# Antibody variants against an Enterobacterales repressor

Target, a repressor from Enterobacterales: MYKEDAIKFFGSKSKLAAAANVSRPSVTRWGKIIPKLRAMELAALTNGALQYEAGLYAAQDNGGTEEELNHENQSSD

Starting Fv (heavy chain H: and light chain L:, each numbered sequentially; unprefixed residues are the target's): VH: DVQLVESGGGLVQPGGSLRLSCTVSGISITDKFITWVRQAPGKGLEYIGYIYSPRNQQYADSVKGRFTISKDTSKNTVYLQMNSLRAEDTAVYYCARLLPSEFGFDLWGQGTLVTVSS VL: DIQMTQSPSTLSASVGDRVTITCQSSQNLNRNSFLSWYQQKPGKAPKLLIYWADELESGVPSRFSGSGSGTEFTLTISSLQPDDFATYYCAGVSPGLKFTFGQGTKLEIK

This is the structural model for those sequences.
Amino acid sequence: MYKEDAIKFFGSKSKLAAAANVSRPSVTRWGKIIPKLRAMELAALTNGALQYEAGLYAAQDNGGTEEELNHENQSSD
Amino acid sequence: DVQLVESGGGLVQPGGSLRLSCTVSGISITDKFITWVRQAPGKGLEYIGYIYSPRNQQYADSVKGRFTISKDTSKNTVYLQMNSLRAEDTAVYYCARLLPSEFGFDLWGQGTLVTVSS
Amino acid sequence: DIQMTQSPSTLSASVGDRVTITCQSSQNLNRNSFLSWYQQKPGKAPKLLIYWADELESGVPSRFSGSGSGTEFTLTISSLQPDDFATYYCAGVSPGLKFTFGQGTKLEIK
Repeated sequence: MYKEDAIKFFGSKSKLAAAANVSRPSVTRWGKIIPKLRAMELAALTNGALQYEAGLYAAQDNGGTEEELNHENQSSD
Repeated sequence: DVQLVESGGGLVQPGGSLRLSCTVSGISITDKFITWVRQAPGKGLEYIGYIYSPRNQQYADSVKGRFTISKDTSKNTVYLQMNSLRAEDTAVYYCARLLPSEFGFDLWGQGTLVTVSS
Repeated sequence: DIQMTQSPSTLSASVGDRVTITCQSSQNLNRNSFLSWYQQKPGKAPKLLIYWADELESGVPSRFSGSGSGTEFTLTISSLQPDDFATYYCAGVSPGLKFTFGQGTKLEIK
């Protein structure tokens, strides 16, 4: 799930953060691809209209580090 | 301006079928959530279902298996096909846009009346 | 599916009054809450007032406000106007974009 597509879908970083149950700074710190857990939660929330694409996370499952993907501490304030 | 206009309501016997239309002007419906909501006379609002794409649609349990929502992007129109109609399906039927940035129905049509009676 | 319960079912009030309508969900909604409030006048379609429990829809007067999280939500009108006599509905969303409306609250002139 690309962060840009999710921002466009929800209309802003603030609304994406609210939908993902994280802070807006957490969304800003995300790389190009939304963290796997949050992407799966957003896909379930939107009934798949915002798609979870398992192929985008395959390098993580193989132990690789993706250049644009960041894992951040996520808190609900 | 964006407008939603429902049509196709009328009188139908129990067990009959009816197709409602929701014609949208001012925006393309290609990437929009269009929802059906009904209101029985003197009663509250009841969610029926939505369509986003041919593979992404949802129905309330009360109508699942009897009602089908479809989208014709070339006519900018959403349809509600109602089959096996019952007296309890008597209602004003609204179409509404679900805005995902709000998780709310920000635009509504005027409604069309469906009466299911012997 | 979630159930949405509104209270009171009917409320009588005078112009200038502060009124509060409550909506309770059978399941915990998200803290940033996908709960919305609608106003409906007789013979008219509903109108969105509040989204995400407390965000005011564009063009809605500032006397309307929403609050709450989890299972309990309120709509408040700070100073009731003649145009505000209507029926009010909440709607909650469960995972998968499944919406449920409350049964409605009729706000009548006293």

All structures and binding effects here were computed predictions, not measurements.

## L: leucine 97 to alanine

L:Leu97, in CDR-L3, packed against Thr46 of a target helix. Shortening it was expected to reduce affinity greatly. No reliable pose emerged, suggesting that a methyl group could not replace leucine's hydrophobic reach.

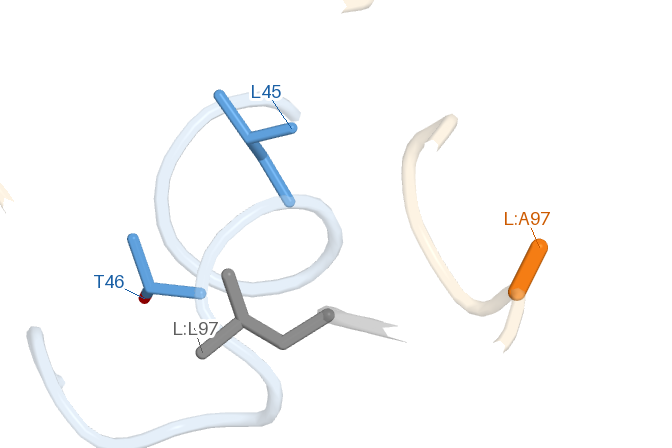
Alanine at L:97, overlaid on the earlier pose near Leu45 and Thr46, with the old side chain gray, the new orange and the target blue. These views use one predicted model apiece and draw its polar contacts as dashes; the text follows the consensus of the predictions, so the two can differ.

## H: tyrosine 50 to phenylalanine, H: glutamine 57 to leucine, L: phenylalanine 34 to tryptophan

In CDR-H2, H:Tyr50 hydrogen-bonded to Asn47, which H:Gln57 grazed. L:Phe34, in CDR-L1, contacted Ala19 and Leu45. The combination was predicted to be harmful. Lacking a hydroxyl, H:Phe50 merely rested against Asn47, and L:Trp34 lost Ala19. Either loss might have outweighed a new H:Asn56 hydrogen bond to Asn47.

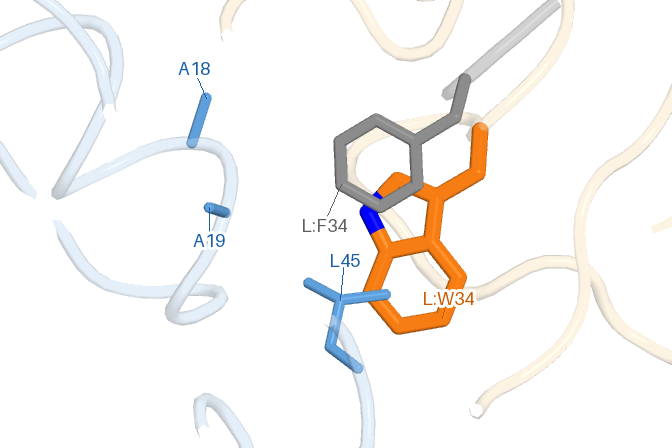
Tryptophan at L:34 beside Ala18, Ala19 and Leu45.

## H: asparagine 56 to valine

H:Asn56, in CDR-H2, hydrogen-bonded to the Asn47 backbone. Valine was expected to enhance affinity and was carried forward. It packed against Asn47 and Ala49, while H:Gln57 gained a backbone hydrogen bond to Asn47 and H:Tyr52 reached Phe9. A compact nonpolar group apparently suited this target loop.

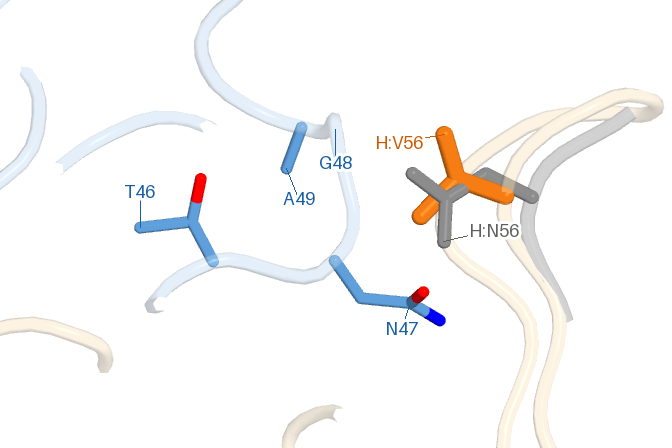
Valine at H:56 near Thr46 through Ala49.

## H: valine 56 to phenylalanine, H: proline 100 to valine, H: serine 101 to glutamate

H:Val56 lay against Asn47 and Ala49; in CDR-H3, H:Pro100 touched Phe9 and H:Ser101 touched Phe10. These substitutions were predicted to be very harmful. No dependable pose remained to separate the effects of added bulk, loop flexibility and charge.

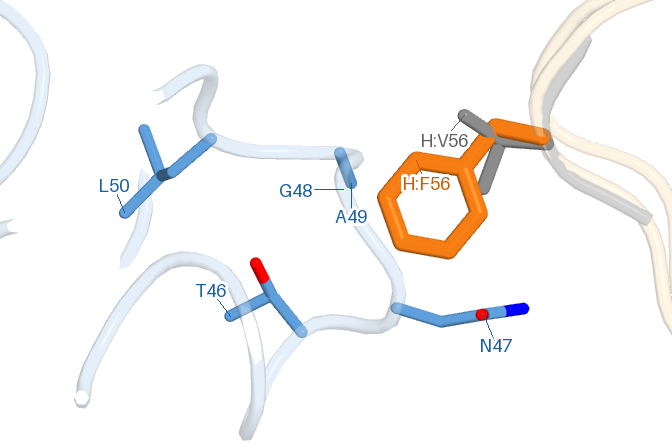
Phenylalanine at H:56, overlaid on the earlier pose near Thr46 through Leu50.

## H: tyrosine 50 to asparagine, H: proline 100 to lysine, H: serine 101 to threonine

The original residues bonded to Asn47 and packed against Phe9 and Phe10, respectively. A large reduction in affinity was expected. H:Lys100 bonded to the Phe9 backbone and H:Thr101 contacted Phe10 and Lys15, but H:Asn50, probably too short, lost Asn47. L:Tyr51 and L:Trp52 also released Lys15.

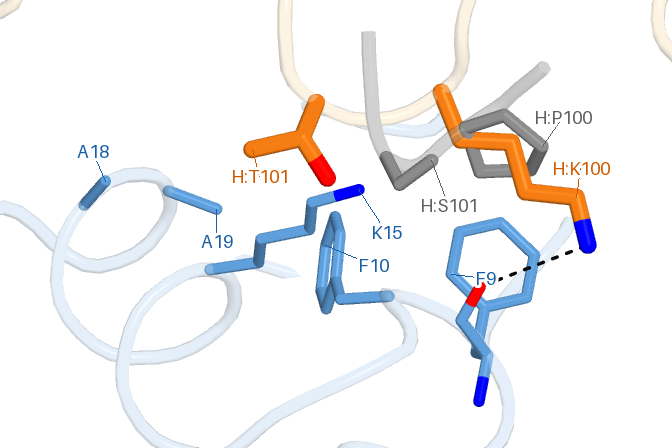
Lysine at H:100 and threonine at H:101 near Phe9, Phe10 and Lys15.

## H: glutamine 58 to tyrosine, H: phenylalanine 103 to leucine, L: glycine 96 to proline

H:Gln58 and L:Gly96 only brushed Asn47, while H:Phe103 packed against Phe10 and Leu45. This variant was predicted to be helpful and became the best design so far. Neither new heavy-chain residue held a steady contact, but L:Pro96 met Asn47, L:Pro95 met Leu45, and L:Leu97 formed a backbone-to-backbone hydrogen bond with Leu45. Proline may have stiffened CDR-L3 favorably, though its contribution was not isolated.

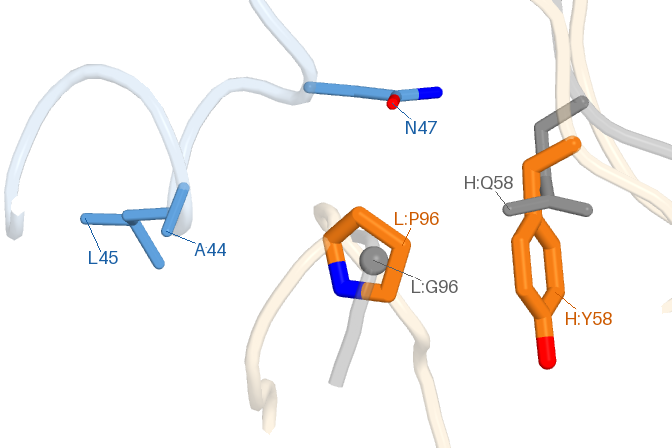
Proline at L:96 and tyrosine at H:58, with Ala44, Leu45 and Asn47.

## H: proline 100 to isoleucine, H: serine 101 to arginine, L: proline 95 to isoleucine

The prolines rested on Phe9 and Leu45, respectively, and H:Ser101 skimmed the region around Phe10 and Lys15. The substitutions were expected to reduce affinity. H:Ile100 added Phe10 and L:Ile95 added Ala44, so lost proline rigidity, or arginine's positive charge near Lys15, may have outweighed the extra packing.

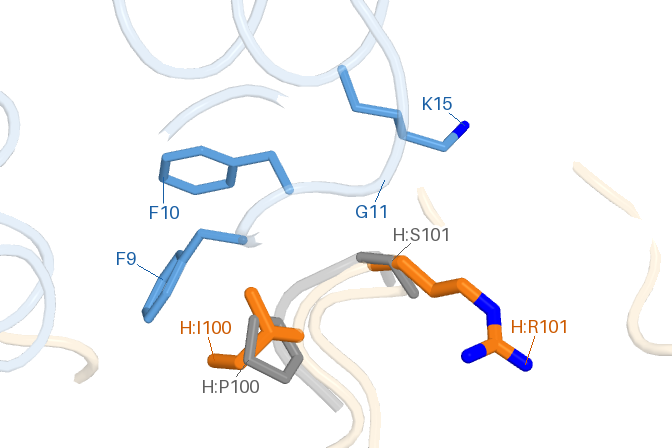
Isoleucine at H:100 and arginine at H:101 near Phe9, Phe10, Gly11 and Lys15.

## H: serine 53 to threonine, L: tyrosine 51 to serine

H:Ser53 had no stable target contact, and the framework residue L:Tyr51 barely reached Lys15. The pair was expected to enhance affinity and was retained. Neither replacement steadily touched the target, but L:Glu55 gained a salt bridge with Lys15. Removing the ring plausibly let these charges meet.

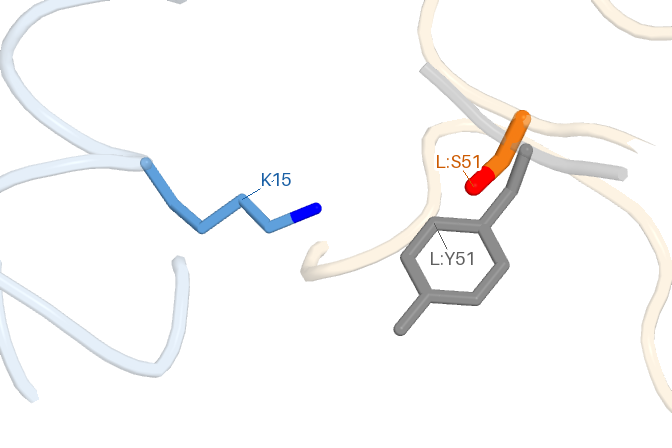
Serine at L:51 near Lys15.

## L: leucine 97 to glycine

L:Leu97 now packed against Leu45 and Thr46, besides its backbone bond to Leu45. Glycine was predicted to be very harmful. The bond survived but the packing vanished, again implicating the hydrophobic side chain.

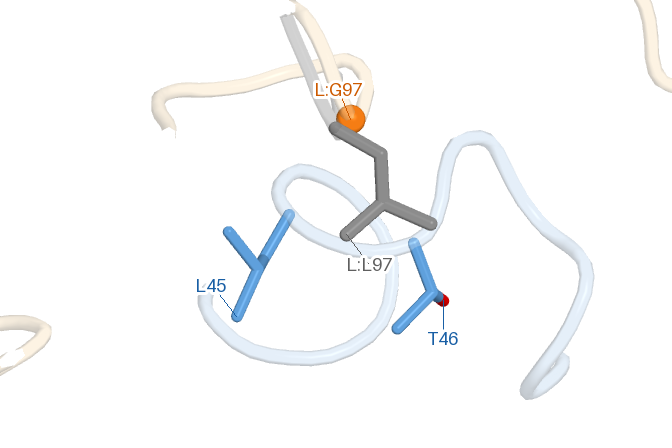
Glycine at L:97 beside Leu45 and Thr46.

## L: leucine 97 to threonine

Replacing the same leucine, seated on Leu45 and Thr46, with threonine was expected to reduce affinity, though less severely. Threonine added a second hydrogen bond to the Leu45 backbone, which apparently could not repay the lost packing.

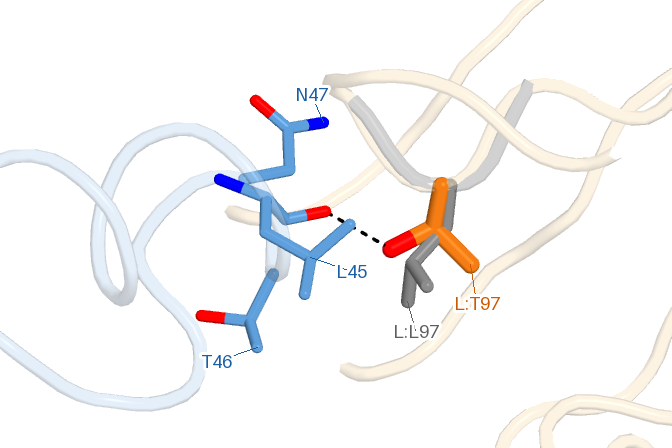
Threonine at L:97 beside Leu45, Thr46 and Asn47.

## L: phenylalanine 34 to arginine, L: serine 51 to tyrosine

L:Phe34 spanned Ala19 and Leu45, while L:Ser51 lacked a steady contact. This pair was predicted to be strongly harmful. The pose shifted, L:Arg34 kept only Leu45, and the restored tyrosine grazed Lys15. Charge probably suited this nonpolar patch poorly, although tyrosine may also have contributed.

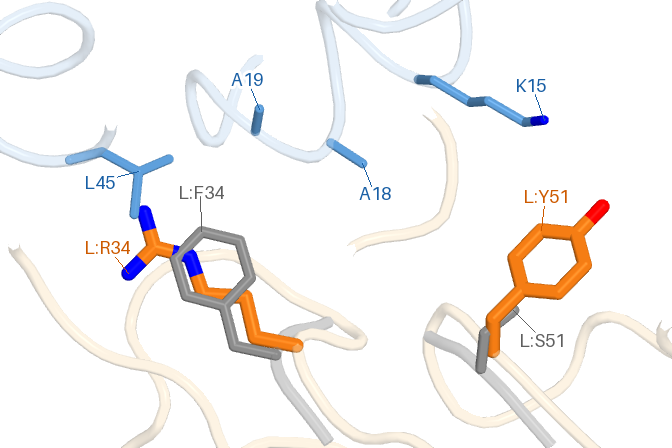
Arginine at L:34 and tyrosine at L:51 near Lys15, Ala18, Ala19 and Leu45.

## H: glutamine 57 to isoleucine, H: leucine 99 to glutamate, L: asparagine 30 to glycine

H:Gln57 bonded to Asn47 through its backbone, H:Leu99 had no lasting contact, and L:Asn30 brushed Ala19 and Asn21. The variant was predicted to be harmless, without gain, and was not kept. The bond persisted and L:Asn32 reached Ala18; the replaced side chains seemed peripheral.

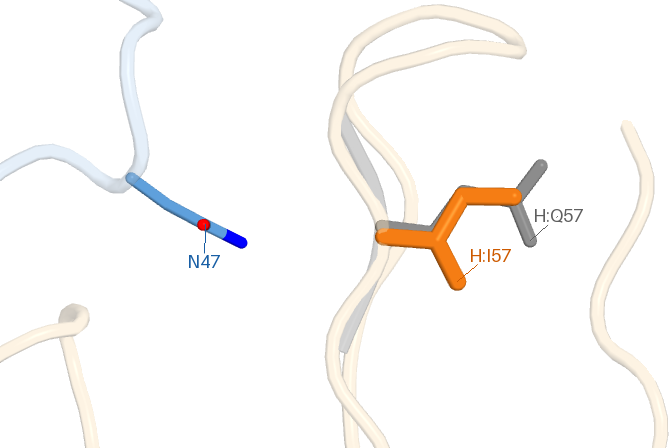
Isoleucine at H:57 beside Asn47.

## H: serine 101 to glutamine, L: tryptophan 52 to glycine, L: proline 96 to glutamine

H:Ser101's backbone bonded to Lys15, L:Trp52 in CDR-L2 covered Lys15, Ala18 and Ala19, and L:Pro96 touched Asn47. Affinity was expected to fall sharply. No credible pose was found. Losing tryptophan's broad face was a plausible cause, but was not tested alone.

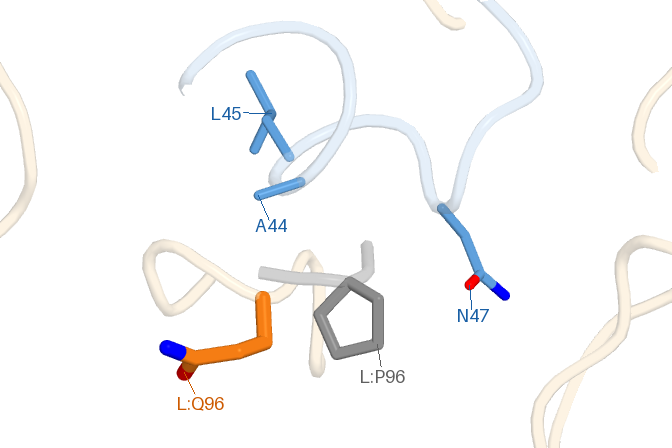
Glutamine at L:96, overlaid on the earlier pose near Ala44, Leu45 and Asn47.

## H: glutamine 57 to isoleucine

Here H:Gln57, backbone-bonded to Asn47, changed alone. Affinity was expected to stay about the same, and glutamine remained. Isoleucine preserved the bond, as suits an interaction made by the main chain.

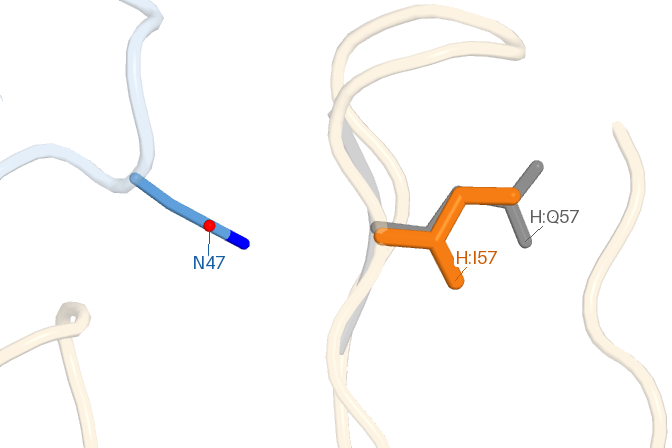
Isoleucine at H:57 with Asn47.

## H: proline 100 to arginine, L: proline 95 to methionine

These prolines contacted Phe9 and Leu45, respectively. Replacing both was predicted to be harmful. H:Arg100 added a bond to the Phe9 backbone, H:Glu102 formed a salt bridge with Lys15, and L:Met95 traded Leu45 for Ala44. Looser loops or the lost Leu45 contact may have outweighed the polar gains.

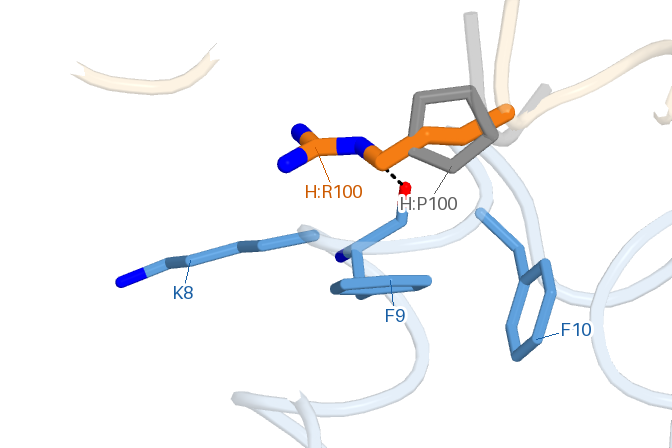
Arginine at H:100 near Lys8, Phe9 and Phe10.

## H: arginine 55 to histidine

H:Arg55, in CDR-H2, made no persistent target contact. Histidine was predicted to be harmless but no improvement, and was not adopted. It likewise made no steady contact, probably explaining the indifference.

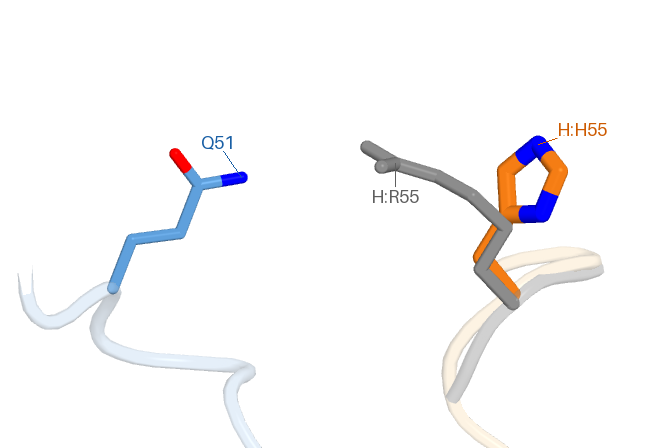
Histidine at H:55, with Gln51.

## H: proline 100 to glycine, L: arginine 31 to glutamine, L: proline 96 to alanine

The original residues packed against Phe9, Asn21 and Asn47, respectively. The variant was expected to reduce affinity substantially. The pose moved and the first two contacts faded. L:Ala96 gained backbone bonds to Ala44 and Leu45, but its neighbors lost their Leu45 packing, perhaps reflecting more flexible loops.

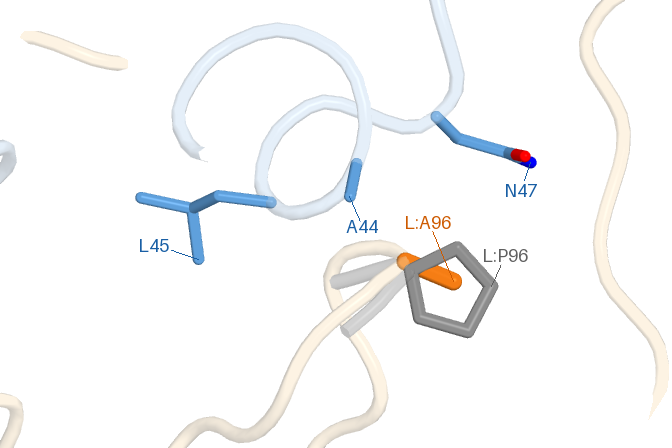
Alanine at L:96 near Ala44, Leu45 and Asn47.

## H: serine 101 to threonine, H: leucine 103 to phenylalanine, L: serine 33 to proline

H:Ser101's backbone bonded to Lys15, H:Leu103 grazed Phe10, and L:Ser33 had no steady partner. Together the substitutions were predicted to be harmful. Both new heavy-chain residues packed against Phe10, and H:Phe103 also against Leu45, but L:Trp52 lost Ala19 and L:Leu97 lost its Leu45 packing. The new contacts may have displaced more valuable ones.

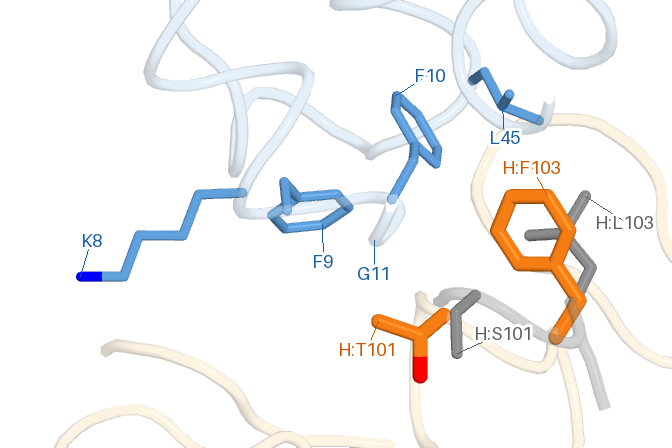
Threonine at H:101 and phenylalanine at H:103 near Phe9, Phe10 and Leu45.

## The resulting design and the target's preferences

The best design overall carried H:Thr53, H:Val56, H:Tyr58, H:Leu103, L:Ser51 and L:Pro96. Its interface was confidently modelled, and it was expected to enhance affinity greatly over the start.

Final sequence: VH: DVQLVESGGGLVQPGGSLRLSCTVSGISITDKFITWVRQAPGKGLEYIGYIYTPRVQYYADSVKGRFTISKDTSKNTVYLQMNSLRAEDTAVYYCARLLPSELGFDLWGQGTLVTVSS VL: DIQMTQSPSTLSASVGDRVTITCQSSQNLNRNSFLSWYQQKPGKAPKLLISWADELESGVPSRFSGSGSGTEFTLTISSLQPDDFATYYCAGVSPPLKFTFGQGTKLEIK

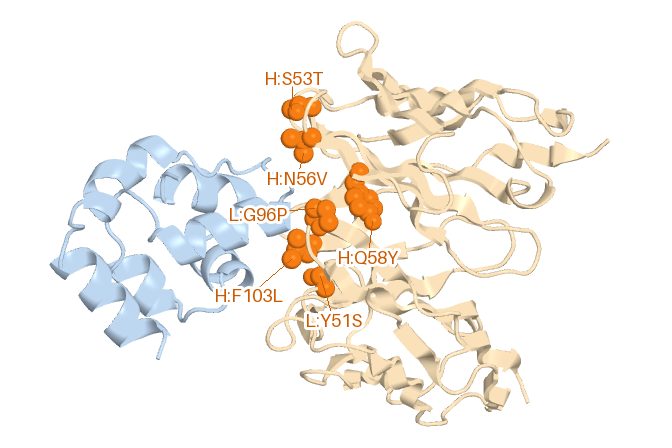
The final complex, with the target pale blue, the binder pale orange and the changed side chains as orange spheres.

The predictions favored nonpolar coverage of the target's helices. Single substitutions gave the clearest support: leucine at L:97 against Leu45 and Thr46, and compact valine at H:56 against the Asn47 and Ala49 loop.

Less directly, they favored aromatic rings at L:34 and L:52 over Ala18, Ala19 and Leu45, and prolines at H:100, L:95 and L:96. H:Phe33 and H:Tyr52 supplied further packing on Ala49. The preferred polar partners were H:Tyr50 and the H:57 backbone for Asn47, and L:Glu55 and the H:101 backbone for Lys15, alongside a small residue at L:51.

The predictions argued against shrinking L:97, stripping the aromatic contacts or loosening the proline-containing loops. Extra hydrogen bonds did not make up for lost hydrophobic packing at L:97, while H:55 and H:57 tolerated substitution without predicted gain.